# Minibinder variants against a DUF2283 domain-containing protein

The target was a DUF2283 domain-containing protein from the TACK group.

Target sequence: MKVELDLERDILHIKIGDAAAKGLIKMSEDLYFEVDEGGGIVGIQLRNAKRHIVEGVAHRIKKLVEESDAIDEDKER

Starting binder sequence: SSEEERMEKELIRLVKKGDPDGAIEVAPEYAIFMFENILKTGKVEDPENAKNFIKFFEEILEEGELDEEDREALEKAVKIAKKILKEAES

This is the structural model for those sequences.
């Protein structure tokens, strides 16, 4: 699985398989599934990636920083 | 890492199930996890992709969309990631 970010188009692209994408299926407003020739799902494209990531990143990174500070304090005793 | 494997399995499960709401929730978390893994390990497997994430977060910081606490946390994370990327580039 590979995570790619298309800054120009504001798309979070996640590759699930190695097969080439032949088409896109719109699943919702921002979410598309990539499909191969056999109709197998080989990836996803999440549009408006900044909005989705901002909502998740603030919470998750804040938690990571707090945990890192606690670990660093323990090591520095 | 087991957390990475768990997120991969969950995302694949949601995608195969055809659950767009679940996939929208998990996909950003997986992307954030890959960025956080750079901070935790100090290793960069894909420097070009790491550059894209750093620039992406810098643009978010410039636009002022985050609360002060969230902004401070993201600024710290970006600073660390830039240092790691600089050391990893040839």
């Amino acid at each position: 699985m590979k995570v790619e970010l298309d800054l120009e188009r504001d798309i979070l692209h996640i590759k699930i398989g190695d097969a080439a994408a032949k088409g896109l299926i719109k699943m919702s407003e921002d979410l598309y599934f990539e499909v191969d020739e056999g109709g197998g799902i080989v990836g996803i494209q999440l549009r408006n990636a900044k909005r989705h990531i901002v909502e998740g990143v603030a919470h998750r990174i804040k938690k990571l920083v707090e945990e890192s500070d606690a670990i660093d304090e323990d090591k520095e005793r | 890492s087991s957390e990475e494997e768990r997120m991969e399995k969950e995302l694949i499960r949601l995608v195969k199930k055809g659950d767009p709401d679940g996939a929208i929730e998990v996909a950003p978390e997986y992307a954030i996890f890959m960025f956080e893994n750079i901070l935790k390990t100090g290793k960069v497997e894909d420097p070009e992709n790491a550059k894209n994430f750093i620039k992406f977060f810098e643009e978010i910081l410039e636009e002022g969309e985050l609360d002060e606490e969230d902004r401070e946390a993201l600024e710290k994370a970006v600073k660390i990631a830039k240092k790691i990327l600089k050391e990893a580039e040839s």

All structures and effects on binding were computed predictions, and none was measured.

## 1. E8D and P20R

In the starting binder, the first parent, E8 on helix 1 touched target M1, and P20 on helix 2 lay against target M27. The E8D/P20R mutant was predicted to bind about as avidly as the parent, which was retained. Both contacts survived, and R20 added a hydrogen bond to the backbone of target M27, with no evident benefit.

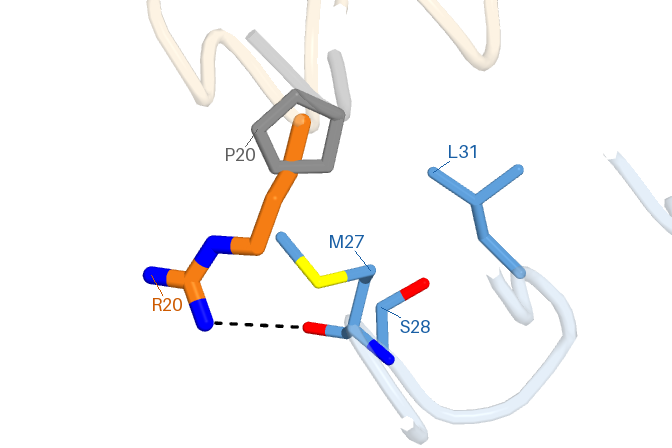
P20R near target M27, S28 and L31, with the old side chain in gray, the new one in orange and target residues in blue. Each close-up shows one of several predicted models, with close polar atoms joined by dashes; only those that persist from model to model count as bonds in the text.

## 2. A23G, P28K and K55Y

On binder helix 2, A23 grazed target L31, and P28 sat against target L46, H52 and I53. K55 on helix 3 touched target L7. Together, the changes did not appreciably alter predicted affinity and were dropped. K28 lost target L46 but hydrogen-bonded to the H52 backbone, possibly an even trade. G23 and Y55 kept their predecessors' contacts.

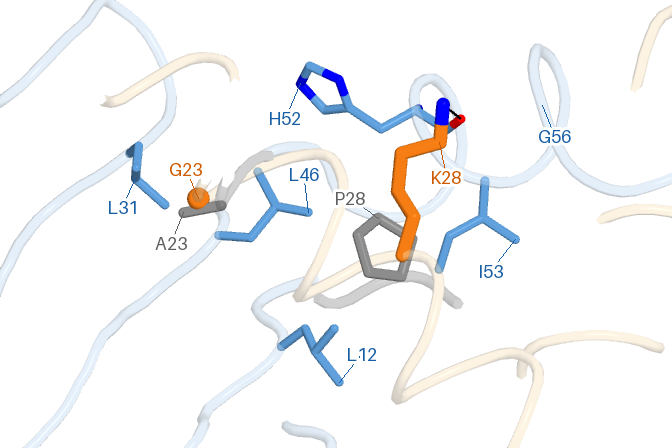
P28K and A23G with target L12, L31, L46, H52, I53 and G56.

## 3. F56D

Binder F56, on helix 3, nestled among target L5, L7, A49, K50 and I53. The computed effect of F56D on binding was detrimental, so phenylalanine stayed. D56 reached only target L5. Binder N49 also lost its hydrogen bond to the backbone of target V3, and binder K55 lost target L7. A short, charged side chain probably left this largely hydrophobic pocket unfilled and was costly to shield from water.

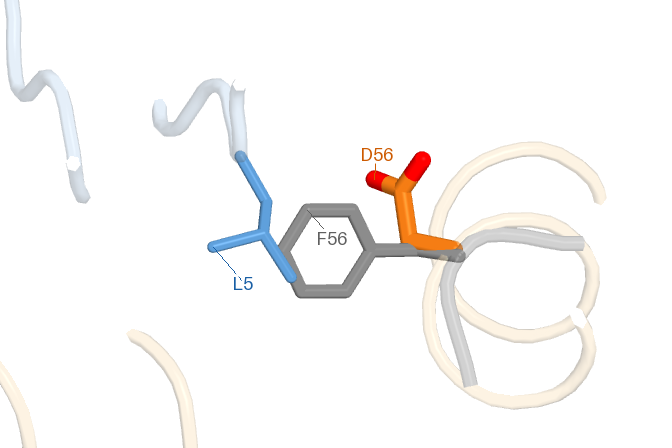
F56D beside target L5, with the old binder overlaid on the new pose.

## 4. I60L, E69Y and A77S

Binder I60, on helix 3, contacted target K50 and V54. On helix 4, E69 formed a salt bridge with target K62, and A77 brushed target I61. The predicted verdict was no effect, and the parent stood. L60 preserved the packing, Y69 only skimmed target I61, and S77 made no lasting contact. The salt bridge to K62 therefore seemed dispensable.

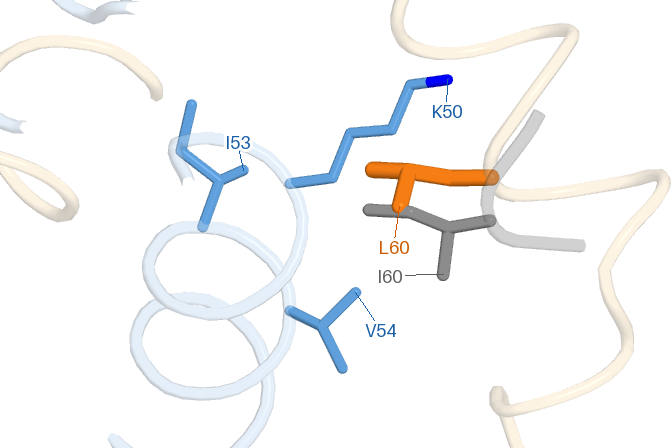
I60L with target K50, I53 and V54.

## 5. Y30A and K76E

Binder Y30, on helix 2, covered target M1 and V3, while K76 on helix 4 touched target V65 and paired with target D69. The Y30A/K76E mutant was expected to bind much as the parent did and was set aside. A30 kept only target M1, but binder M34 picked up V3, perhaps compensating. E76 still touched target V65 and now faced the like charge of D69, without an apparent net penalty.

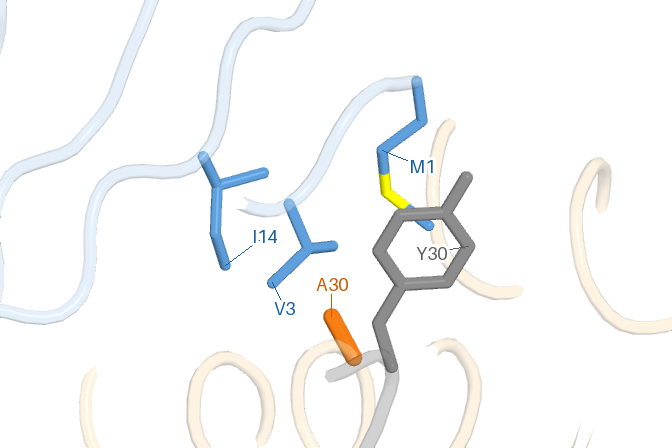
Y30A with target M1, V3 and I14.

## 6. I60V and E65R

Binder I60 rested on target K50 and V54, and E65, in the following loop, lightly touched V54. These changes left modelled affinity essentially unaltered and were not kept. V60 retained both partners, and R65 remained marginal. Taken with I60L, this suggested that position 60 accepted aliphatic side chains of somewhat different shapes.

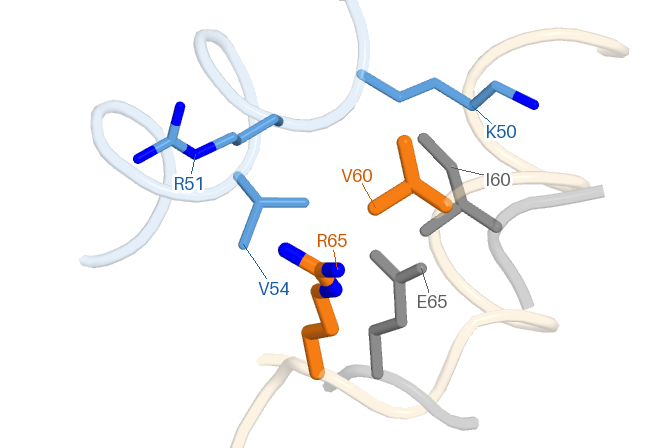
I60V and E65R near target K50, R51 and V54.

## 7. N52K and E59Q

On binder helix 3, N52 contacted target L7, and E59 packed against target K50 in a salt bridge. The predicted effect on binding was neutral, leaving the parent in place. K52 only grazed target L5 and L7. Q59 kept the packing and hydrogen-bonded to K50, so an uncharged polar partner apparently sufficed.

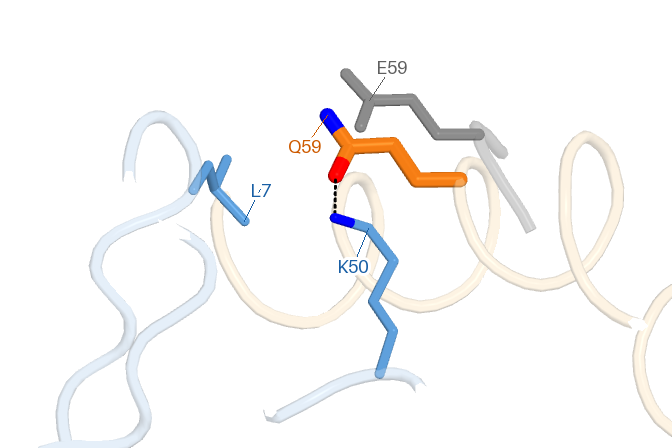
E59Q with target L7 and K50.

## 8. E5K and N52K

Binder E5, on helix 1, had no persistent target contact, whereas N52 touched target L7. The calculation indicated no effect from the pair, and neither was adopted. K5 stayed clear of the target, and K52 again skimmed target L5 and L7. The charge reversal probably lay too far from the interface to matter.

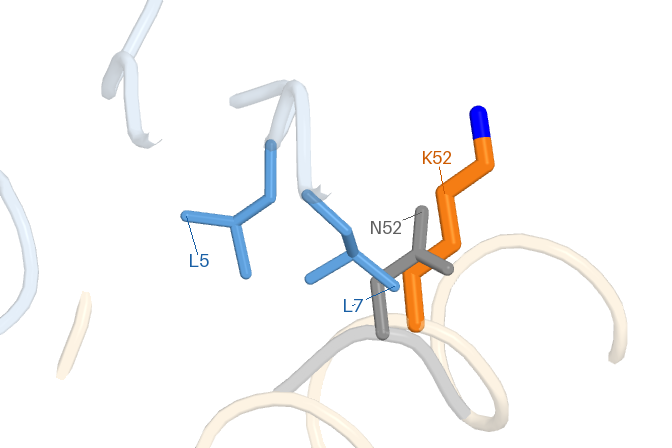
N52K beside target L5 and L7.

## 9. A27I

Binder A27, on helix 2, just reached target L12, I14 and I44. The A27I mutant was predicted to bind about as well as the parent and was not carried forward. I27 packed against those residues and target L46. However, binder L11, I12 and I32 lost contact with target I14, I16 and I53, respectively. The added bulk seemed to redistribute hydrophobic packing without improving it.

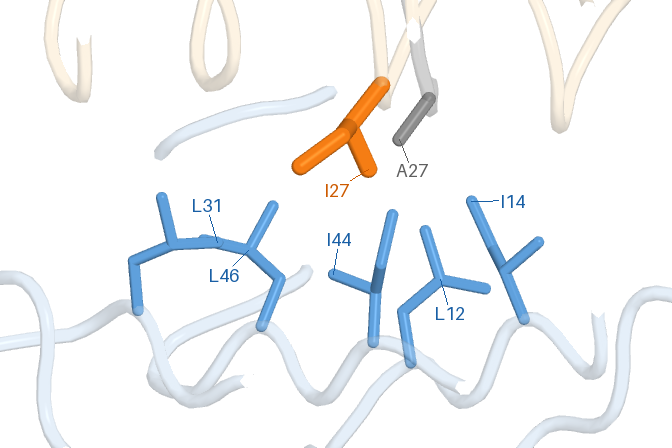
A27I among target L12, I14, L31, I44 and L46.

## 10. E8W and F33V

Binder E8 contacted target M1, and F33 on helix 2 brushed target R60. The changes made little difference to computed affinity, and the parent was retained. W8 lay on target I14 and I16 instead of M1, while V33 stayed peripheral. Binder L11 also lost target M1, which may have offset the tryptophan's new packing.

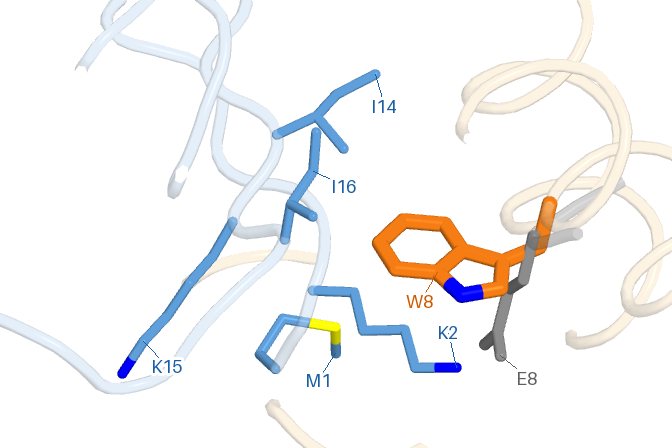
E8W with target M1, K2, I14, K15 and I16.

## 11. P20A and K40R

At opposite ends of binder helix 2, P20 touched target M27 and K40 touched target L64. The predicted effect on binding was favorable, and this mutant became the parent. A20 kept the M27 contact, while R40 had no stable partner on the target. The contacts did not explain the gain, and neither change could be credited alone.

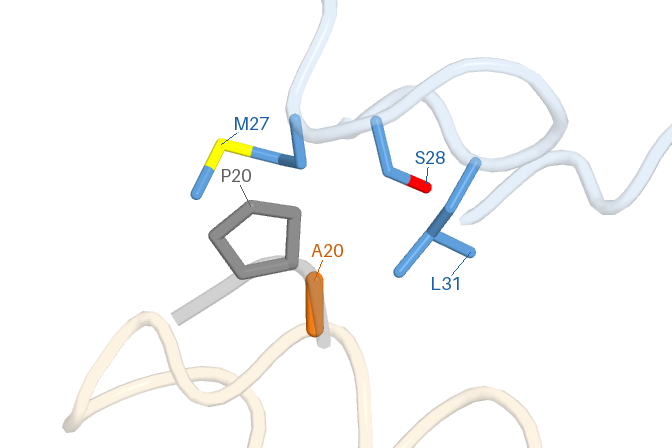
P20A near target M27, S28 and L31.

## 12. E8D and K55F

Binder E8 lay against target M1, and K55 against target L7. Relative to the new parent, the prediction was no effect, so both changes were discarded. D8 held on to M1, but F55 made only glancing contact with L7. As with tyrosine earlier, an aromatic ring at position 55 seemed to offer no advantage.

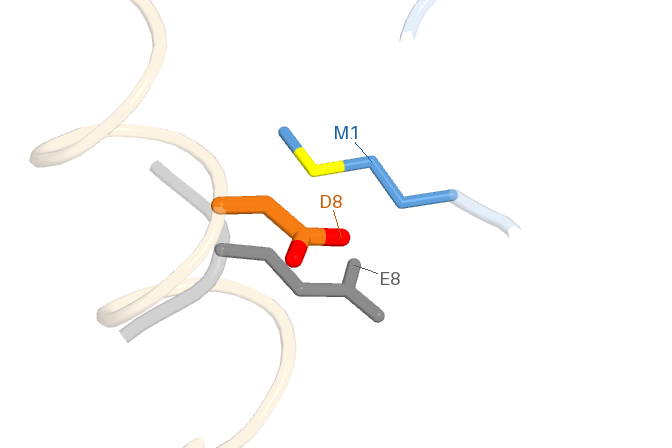
E8D beside target M1, with the old binder overlaid on the new pose.

## 13. I80K

Binder I80, on helix 4, made no sustained contact with the target. The I80K mutant was expected to bind just as the parent did and was not retained. K80 only brushed target S68, consistent with a position at the fringe of the interface.

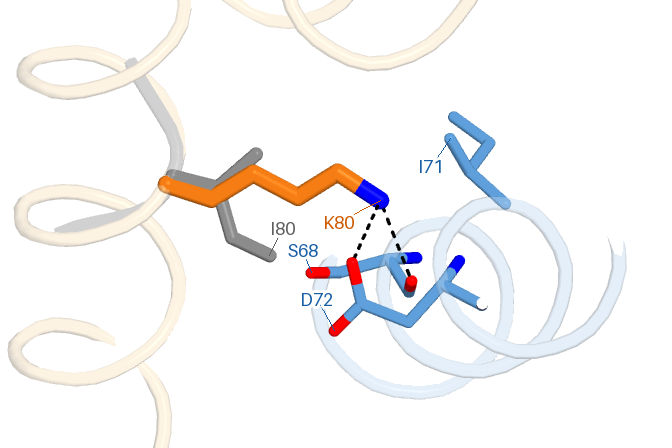
I80K near target S68, I71 and D72, with the old binder overlaid on the new pose.

## 14. F56L

Binder F56 occupied the pocket formed by target L5, L7, A49, K50 and I53. The F56L change increased predicted affinity and was carried forward. L56 kept all these partners except A49. Elsewhere, binder N52, R40 and E69 gained packing against target L5, L64 and K62, respectively. Leucine retained the hydrophobic character that aspartate lacked, and its smaller size may have let the surrounding surfaces settle together.

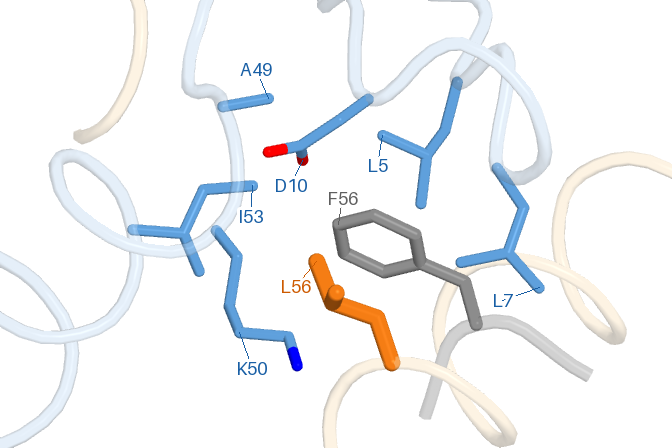
F56L among target L5, L7, D10, A49, K50 and I53.

## 15. A23L, Y30K and A31V

Along binder helix 2, A23 grazed target L31, Y30 covered target M1 and V3, and A31 touched target L12. The computed effect on binding was detrimental, and the parent was kept. L23 packed against target L31, F33 and I44, V31 added target I53, and K30 kept only target V3. Binder V15 lost target I44, and binder N49 lost a hydrogen bond to the backbone of target L5.

Because Y30A had been tolerated earlier, losing the ring seemed an insufficient explanation. Crowding at 23 and 31, or a charge beside hydrophobic residues at 30, was plausible, but the changes were not separated.

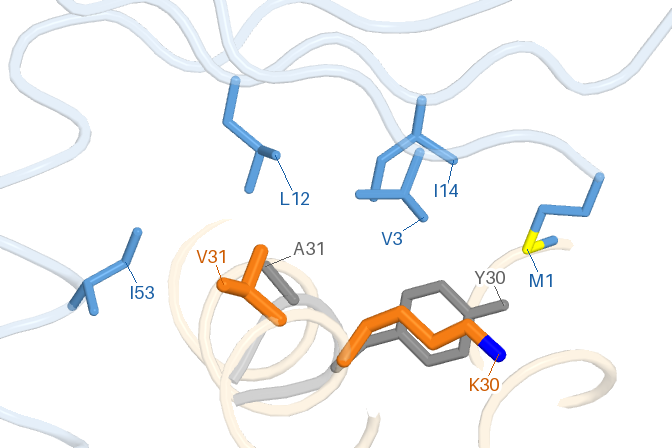
A31V and Y30K with target M1, V3, L12, I14 and I53.

## 16. P28S, M34A and I80K

On binder helix 2, P28 contacted target L46, H52 and I53, and M34 contacted target V3. Binder I80 had no steady partner. The predicted verdict was favorable, and this mutant became the parent. S28 and A34 only skimmed the old partners, and K80 grazed target D74.

Helix 1 contacts shifted: binder E4 hydrogen-bonded to the backbone of target M1, E8 gained target I16, and V15 exchanged target I16 for M27, while binder L11 and I12 lost M1. Since I80K alone had been neutral on an earlier parent, the smaller helix 2 residues may have allowed a better fit, though neither was tested singly.

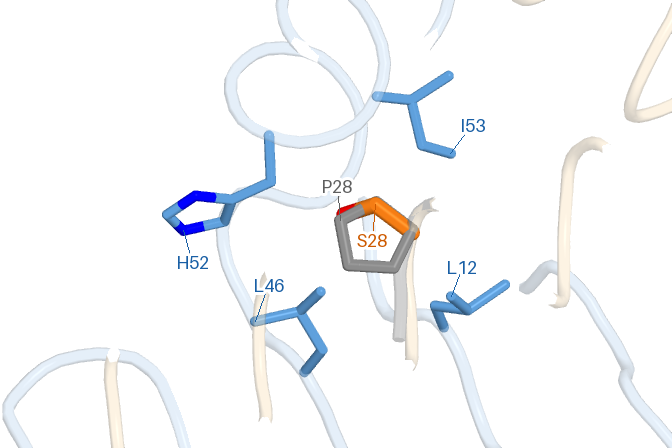
P28S with target L12, L46, H52 and I53.

## 17. E8Q, F57M and E69D

Binder E8 touched target M1 and I16, F57 on helix 3 touched target V57, and E69 formed a salt bridge with target K62. The mutant was predicted to bind about as avidly as the parent, which stayed. Q8 kept its partners, M57 lightly touched target I53 and V57, and D69 lost the salt bridge. That ion pair again appeared unnecessary.

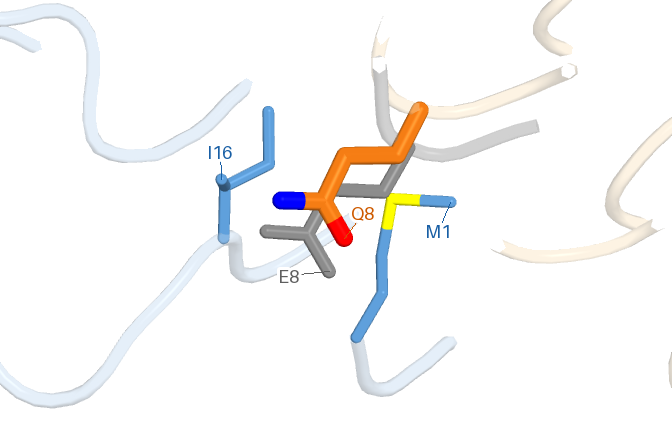
E8Q beside target M1 and I16.

## 18. A73D

Binder A73, on helix 4, sat loosely against target I61, K62 and V65. The change did not noticeably alter modelled affinity and was not adopted. D73 only brushed target I61 and formed no salt bridge with K62, so the added charge apparently found no partner.

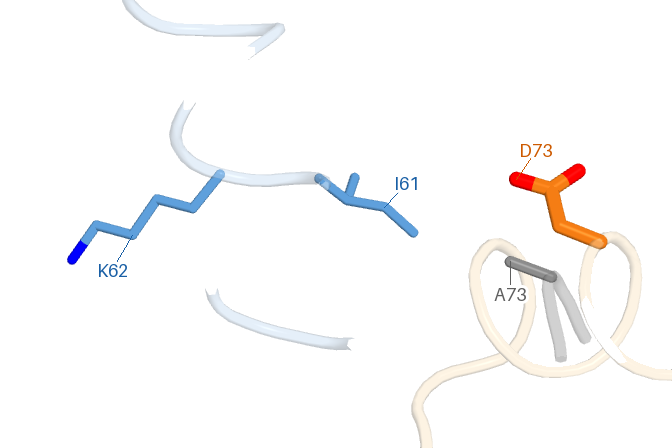
A73D near target I61 and K62.

## The best design and what the target favored

Mutant 16 was the best design, carrying P20A, P28S, M34A, K40R, F56L and I80K. It was predicted to bind far better than the starting binder, with a confidently modelled interface.

Final binder sequence: SSEEERMEKELIRLVKKGDADGAIEVASEYAIFAFENILRTGKVEDPENAKNFIKLFEEILEEGELDEEDREALEKAVKKAKKILKEAES

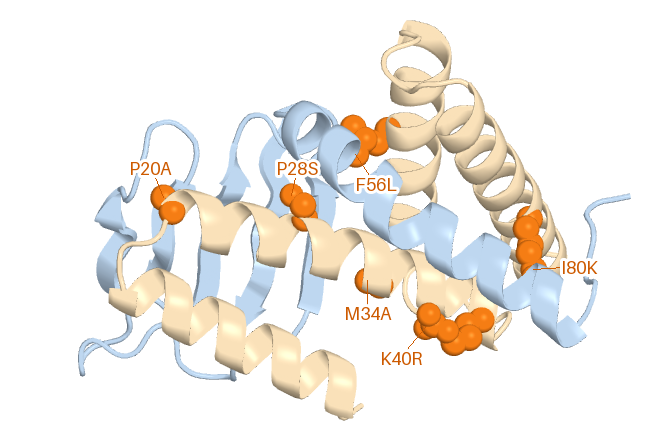
The final complex, with the target in pale blue, the binder in pale orange and side chains that differ from the start as orange spheres.

The predictions favored a hydrophobic residue at binder position 56, against target L5, L7, K50 and I53. Leucine was preferred to phenylalanine, and aspartate was disfavored. Nearby, binder F53 covered target L5 and L12, F57 met target V57, and position 60 accepted isoleucine, leucine or valine against target K50 and V54. Binder N49 hydrogen-bonded to the backbone of target V3 and L5. It was never changed, but both mutants with weaker predicted binding lost one of these bonds.

Binder L11, I12, V15 and I24, also unchanged, supplied nonpolar packing against target residues including I14, I16, F33 and L31, while binder I32 lay on the target helix at V57 and R60. On helix 2, the favored combinations included small residues at 20, 28 and 34. Extra bulk at 27 brought no predicted gain, and enlarging 23 and 31 alongside a lysine at 30 was unfavorable.

Acidic binder residues paired with target K50, R60 and K62, although the bridges from E59 and E69 seemed replaceable. Overall, the predictions favored moderately sized hydrophobic side chains at the center and preserved backbone hydrogen bonds, and argued against burying charge or adding bulk merely to make more contacts.